Minibinder variants against a putative glutamine amidotransferase

The starting design is a 66-residue minibinder directed at a putative glutamine amidotransferase from Brochothrix. All structures and effects on binding are computed, so they are plausible estimates rather than measurements.

Target sequence: MKAMIGITGSIMKNGDQQFCDHNQTYVGHDYIEAIQAVDAIPLVLPVLINKDDVTAIISRIDGLIISGGYDVSPDMYQQDAHTLLGDTLKARDIYEMALIKEALHQKKPILGICRGMQLLNISFGGTLYQDISLMKPTAIQHVQSGSPSTSSHDIHIARESVLQEVFSQNTIAVNSFHHQVVHQVADGFKISAISEDGLIEAIESEGELHILGVQWHPEMLADMIPLFRHFVKETQVRQVAI

Starting design: MTEEEKIRELHEELYELARVLDPEEAVQVIVDLNKILKGSDPNLDFQDSEAVRELLKKHRERLRRR

Computed backbone of the complex, before any changes:
Amino acid sequence: MKAMIGITGSIMKNGDQQFCDHNQTYVGHDYIEAIQAVDAIPLVLPVLINKDDVTAIISRIDGLIISGGYDVSPDMYQQDAHTLLGDTLKARDIYEMALIKEALHQKKPILGICRGMQLLNISFGGTLYQDISLMKPTAIQHVQSGSPSTSSHDIHIARESVLQEVFSQNTIAVNSFHHQVVHQVADGFKISAISEDGLIEAIESEGELHILGVQWHPEMLADMIPLFRHFVKETQVRQVAI
Amino acid sequence: MTEEEKIRELHEELYELARVLDPEEAVQVIVDLNKILKGSDPNLDFQDSEAVRELLKKHRERLRRR
Repeated sequence: MKAMIGITGSIMKNGDQQFCDHNQTYVGHDYIEAIQAVDAIPLVLPVLINKDDVTAIISRIDGLIISGGYDVSPDMYQQDAHTLLGDTLKARDIYEMALIKEALHQKKPILGICRGMQLLNISFGGTLYQDISLMKPTAIQHVQSGSPSTSSHDIHIARESVLQEVFSQNTIAVNSFHHQVVHQVADGFKISAISEDGLIEAIESEGELHILGVQWHPEMLADMIPLFRHFVKETQVRQVAI
Repeated sequence: MTEEEKIRELHEELYELARVLDPEEAVQVIVDLNKILKGSDPNLDFQDSEAVRELLKKHRERLRRR
């Protein structure tokens, strides 16, 4: 039985002149390819306005991926907007927080990627620096100039972490396309990776929950298949009968 | 130098230390710093200079013993 993996989608303006007044629901296709590569079924989840539907949606998937996207709206973490804040889509933030809470309630594994890690942290009471310059470490460019399919910098992985289990290494190379970074990690989570310049690159839930957030884009890196394989295995372990 | 400038320099020194430590120690510096930052406003992180000084001392002593 193949696992069903829900992947959150975003909304963008249509790029075609004839349809420019019509938005599109979309998700980066690399997410689809990553899930198919590990023999699972991807399902794109649109942004919906009716939060009453999250129970039914979560009940039909085995695991939840929160994809990257626009900056998280600062009022979600009780901050005023900084002048360096990028574009936001508050309807997506609100809806996906409801999906995250319901996935937790139904005990479904969650993987947050890039902006998705930041939203996971916020959903449980954490906060962000709205731009990396507010944190002051600037030794690494976290919006890389090279192809997203190539690594640009190393991260240090904590011992006794899910990431250490997945990669069997204390240092790995990753890509980077973000201007925001985690400030306070939410209670119930631990830091499981940092960049060489001290930015939080991964968080994981403590205890019985299976929640992982990563700041890079593993869906765009060929050597990150083990991460997605581990995620899918987590969904299958939870399906063990009484 | 103002007190705010001194505290800011202490925070920057911690991030520099994390850059030069081996991976396991670097992660622990950031874990410890995140605990100090709990409940703080990112624009006001400068207020806990004694905790930051103790953290620097702890990790510097660890380096000297190697």

The binder's second helix lies across the target's strands, with Val27, Ile30 and Val31 covering a hydrophobic patch formed by target Ile191, Ile194 and Ile200. The first helix contributes Tyr15, and the loop after the second helix sets Pro42 against target Tyr129 and His183. Each trial mutates the baseline, the best binder so far.

1. Y15E and N34Q replace a tyrosine resting on target Met135 and Gly198 and an asparagine hydrogen-bonded to the target backbone at His183 and Val185. Predicted affinity is essentially unchanged, and the baseline stays. Gln34 preserves both bonds, while Glu15 bonds to the backbone of target Thr138 and Ala139, a benefit perhaps offset by repulsion from nearby Asp197.

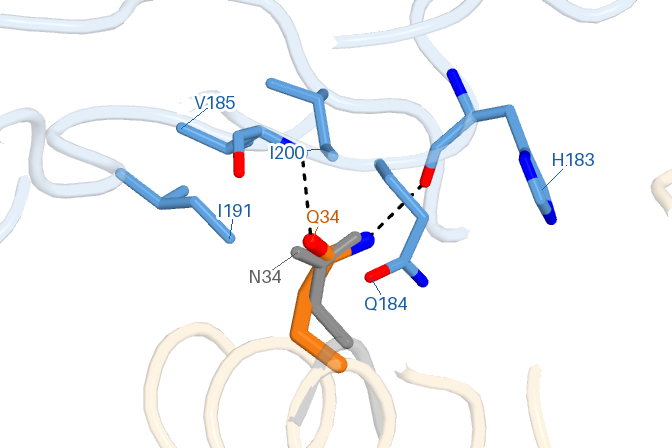
N34Q beside target His183, Val185 and Ile191, with the old side chain gray, the new one orange and target residues blue. Throughout, dashed lines are the polar contacts of just the one model drawn; some don't hold up in repeat predictions, and the text doesn't count them.

2. R19K and G39A alter residues that only graze the target, Arg19 near its Glu196 and Asp197, and Gly39 near its Gln184. A large loss is predicted, and the variant cannot be placed reliably. Gly39 ends the second helix and may need a conformation that alanine disfavors, although this trial does not separate the mutations.

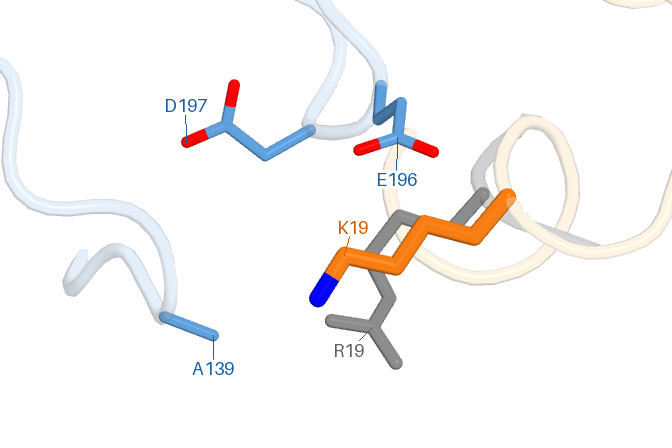
R19K near target Ala139, Glu196 and Asp197.

3. D45P changes a loop residue with no lasting target contact. The mutation is expected to enhance affinity greatly and is carried forward. Pro45 makes no steady contact either, so contacts do not explain the result. Proline restricts backbone rotation and may hold the loop in a shape suited to binding.

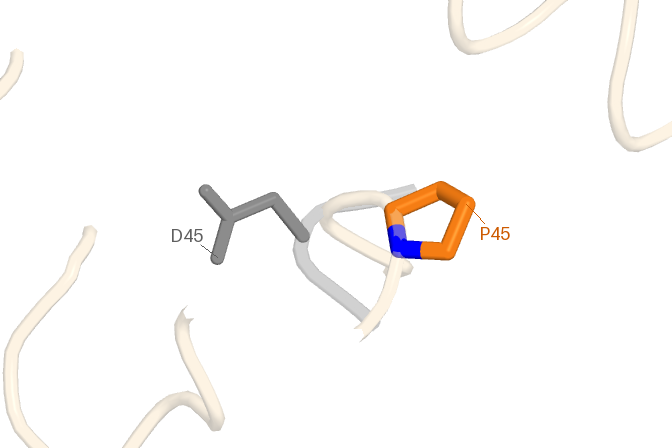
D45P in the superimposed binders, with no target residue close enough to draw.

4. E24D, A26K, N34T and N43T come together. Glu24 forms a salt bridge with target Arg159, Asn34 bonds to the target backbone, and Ala26 and Asn43 brush target His156 and Gln79, respectively. The variant scores far below the baseline, with no dependable pose. Crowding by lysine or threonine's poor fit to a helix could contribute.

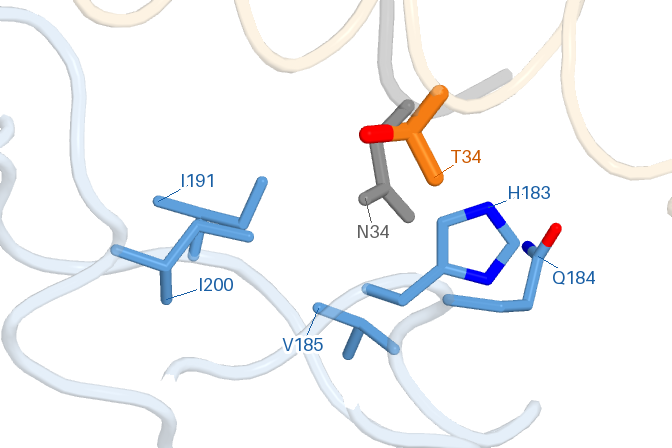
N34T overlaid on the baseline pose, near target His183, Val185 and Ile191.

5. P23G, E24D, N34R and L37N change the proline against target His156, the same salt bridge and backbone bonds, and a leucine just reaching target Tyr129. The predicted loss is large, and no clear binding mode emerges. Glycine may loosen the start of the helix and asparagine removes hydrophobic surface, but neither effect is isolated.

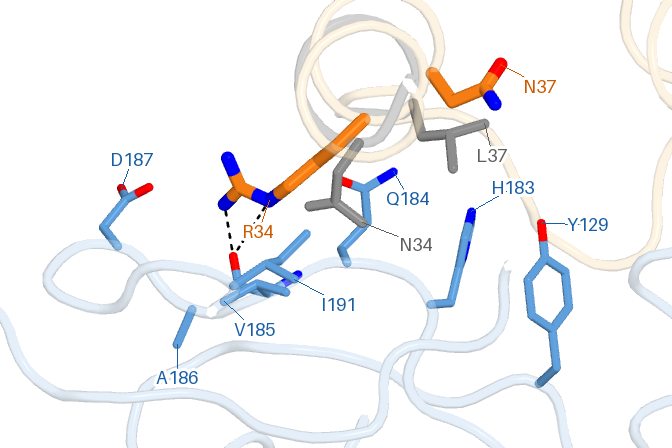
N34R and L37N among target Tyr129, His183, Gln184 and Val185.

6. Y15W enlarges a ring lying on target Met135, Lys136 and Gly198, while N43H replaces an amide loosely touching target Gln79 and Gln130. Together they are expected to reduce affinity sharply. His43 hydrogen-bonds to both glutamines, but Trp15 packs only against target Asp197, suggesting that the indole fits poorly where tyrosine sits.

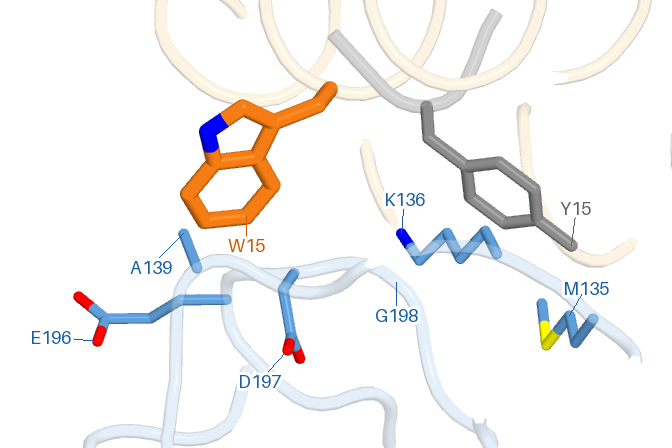
Y15W near target Met135, Lys136, Asp197 and Gly198.

7. Y15E, V27A, L37R and S40T affect that same tyrosine, a valine on target His156, Ala158 and Ile194, the leucine near target Tyr129, and a serine bonded to target His183. This combination scores far below the baseline and has no trustworthy pose. Losing several hydrophobic side chains at once is a plausible cause.

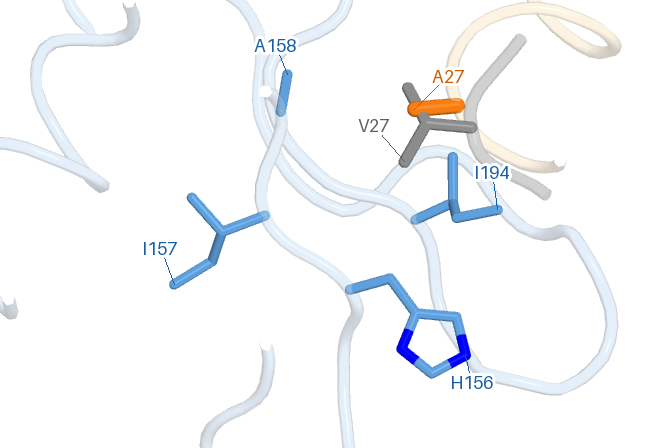
V27A overlaid on the baseline pose, beside target His156, Ala158 and Ile194.

8. R8E, A18V, E24D and I30G change two residues without steady contacts, the partner of target Arg159, and an isoleucine on target Ile194 and Gly198. The result is a predicted gain, and all four enter the baseline. The binder shifts, bringing Val18 onto target Ile194 and Glu196, while Asp24 keeps the salt bridge and adds a bond to the arginine's backbone. Valine may partly replace the bulk lost at position 30, though no mutation earns individual credit.

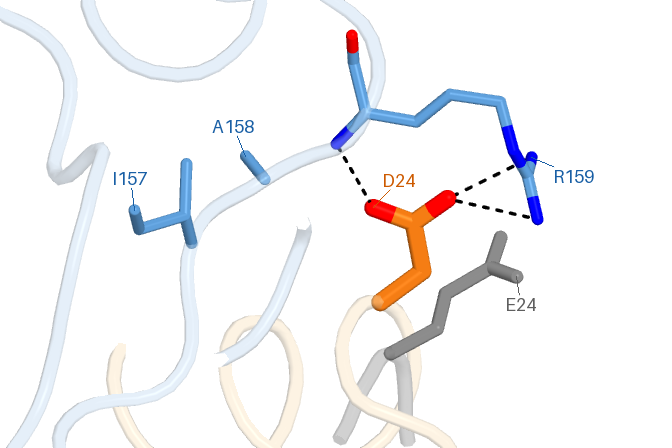
E24D beside target Ile157, Ala158 and Arg159.

9. N34R alone replaces the asparagine bonded to the backbone of target His183 and Val185. It scores about level with the baseline and is not retained. Arg34 keeps the first of those bonds and lies against target Ile200, which may compensate for packing lost at binder Val18 and Val27.

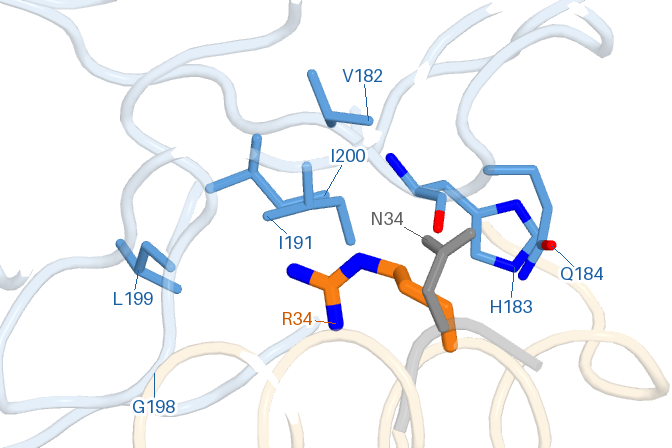
N34R near target His183, Gln184 and Ile200.

10. E12K reverses a charge at the fringe of target Thr138, and N43Q lengthens an amide contacting target Asp80, His82 and Gln130. The pair is expected to enhance affinity, and both are kept. Gln43 retains the backbone bond to target Asp80 and rests on Gln79, while binder Leu33 gains contact with target Met135. Lys12 has no steady partner, so any contribution from it is probably indirect.

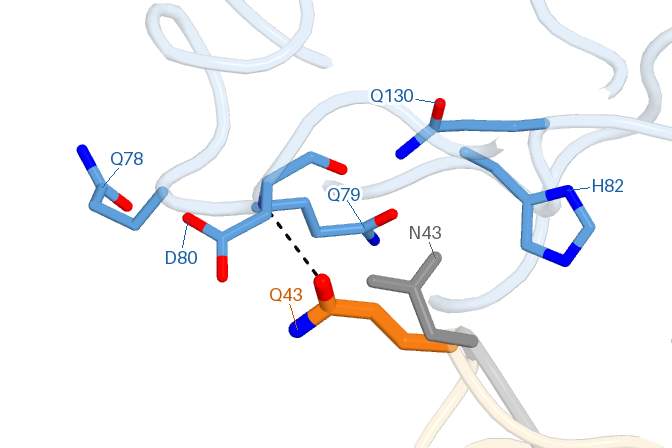
N43Q among target Gln79, Asp80, His82 and Gln130.

11. L14A, D24E, L33F and Q43I alter a leucine skimming target Asp197, the aspartate paired with target Arg159, a leucine on target Met135, and the glutamine bonded to target Asp80. A loss is predicted. Phe33 maintains its packing, but Glu24 lacks the salt bridge and the Ile43 side chain cannot hydrogen-bond, so missing polar contacts may be responsible.

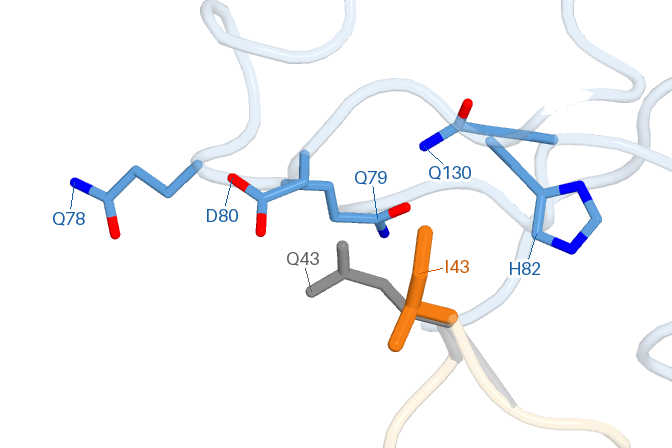
Q43I near target Gln79, Asp80 and His82.

12. A26H and V31T replace residues lying against target His156 and Ile191, respectively. The variant scores below the baseline. His26 adds a hydrogen bond to target His156, but Thr31 scarcely reaches the isoleucine, and binder Tyr15 and Val18 lose contacts. A hydroxyl probably suits this hydrophobic patch poorly, and histidine may displace the first helix.

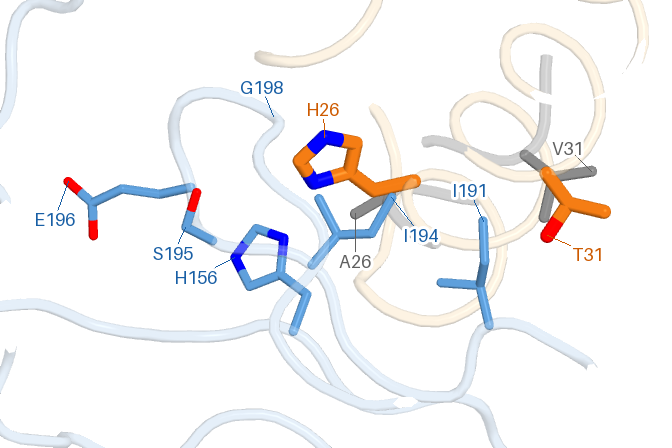
A26H and V31T beside target His156, Ile191, Ile194 and Glu196.

13. R19K, now alone, exchanges the arginine resting on target Glu196 for another cation. No appreciable change in affinity is predicted, and the baseline stands. Lysine makes the same contact, which points toward G39A as the liability in trial 2, albeit in a different background.

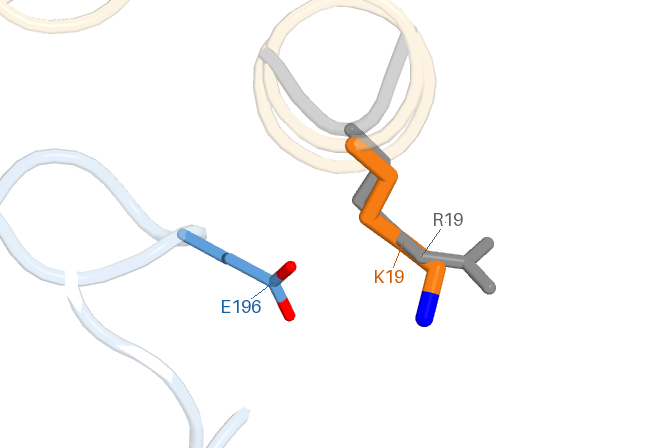
R19K beside target Glu196.

14. A26V, V27A, L37F and F46D change two residues on target His156, the leucine now on target Tyr129 and Met135, and a phenylalanine whose backbone bonds to target Leu134. They are expected to reduce affinity greatly. The pose shifts, and although Val26 and Phe37 gain contacts, Ala27 gives up nearly all of valine's packing. That loss may matter, since V27A also appears in trial 7, but it is never tested alone.

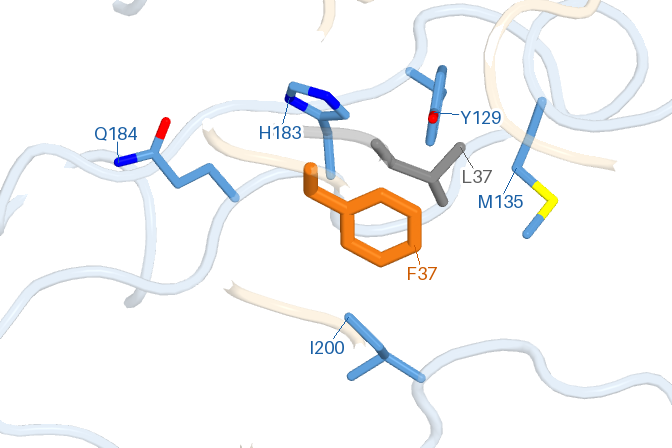
L37F among target Tyr129, Met135, His183 and Ile200.

15. P42S removes the ring seated on target Tyr129 and His183. The outcome is a predicted loss. Ser42 still touches both and adds hydrogen bonds to target Gln79 and Leu128, yet binder Leu33 and Leu37 lose packing. The new bonds apparently fail to repay the loss of proline's rigidity.

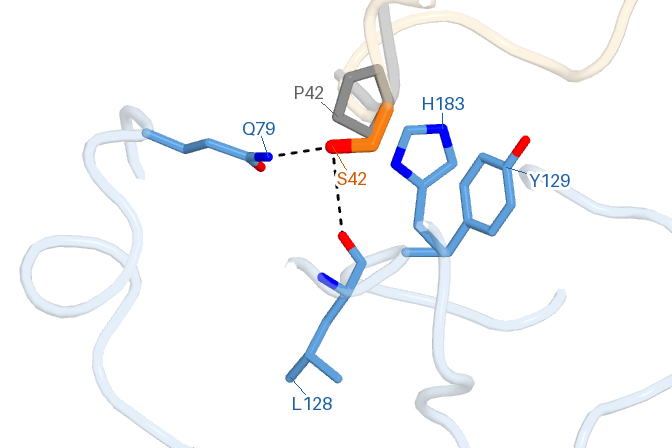
P42S near target Gln79, Leu128, Tyr129 and His183.

16. H11V and F46L replace a histidine against target Pro137 and the phenylalanine backbone-bonded to target Leu134. The pair scores below the baseline. Val11 meets target Lys136 instead, the backbone bond moves to target Met135, and binder Leu37 and Pro45 lose contacts, suggesting a less snug fit along this stretch.

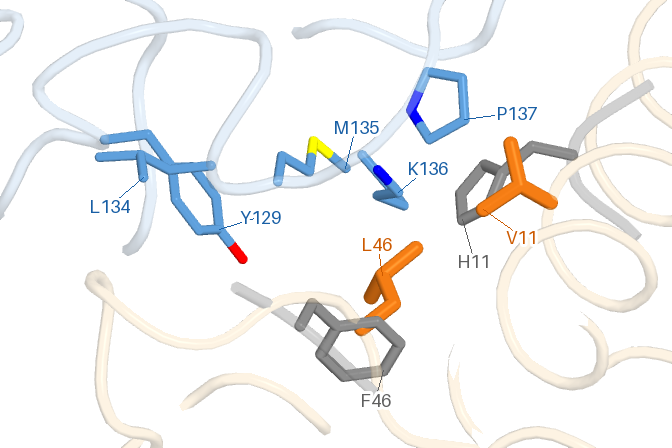
F46L and H11V beside target Leu134, Met135, Lys136 and Pro137.

The best design overall comes from trial 10 and scores far above the start. It carries R8E, E12K, A18V, E24D, I30G, N43Q and D45P.

Final design: MTEEEKIEELHKELYELVRVLDPDEAVQVGVDLNKILKGSDPQLPFQDSEAVRELLKKHRERLRRR

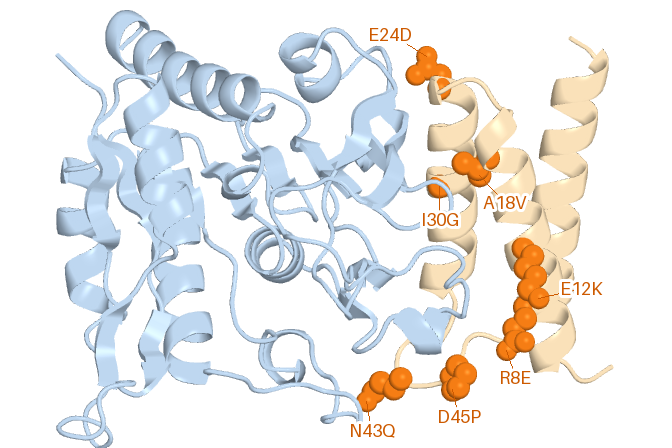
The final complex, with the target pale blue, the binder pale orange and side chains that differ from the start as orange spheres.

Against this target, the predictions favor aliphatic side chains along the second helix: Val27 and Val31 on target Ile191, and Leu33 and Leu37 on target Met135. Binder Tyr15 and Val18 extend the interface over target Glu196. The favored polar anchors are Asp24 at target Arg159, Gln43 at target Asp80, and a hydrogen-bond donor at position 34 for the backbone of target His183, where asparagine, glutamine and arginine all appear acceptable.

The clearest preferences, each tested alone, are for proline at binder positions 42 and 45, probably because they stiffen the loop. Combined mutations argue more tentatively against enlarging Tyr15, Ala26 or Gly39, shrinking Val27, or making positions 31 and 37 polar. Extra hydrogen bonds bring no predicted gain here when established packing is lost without replacement.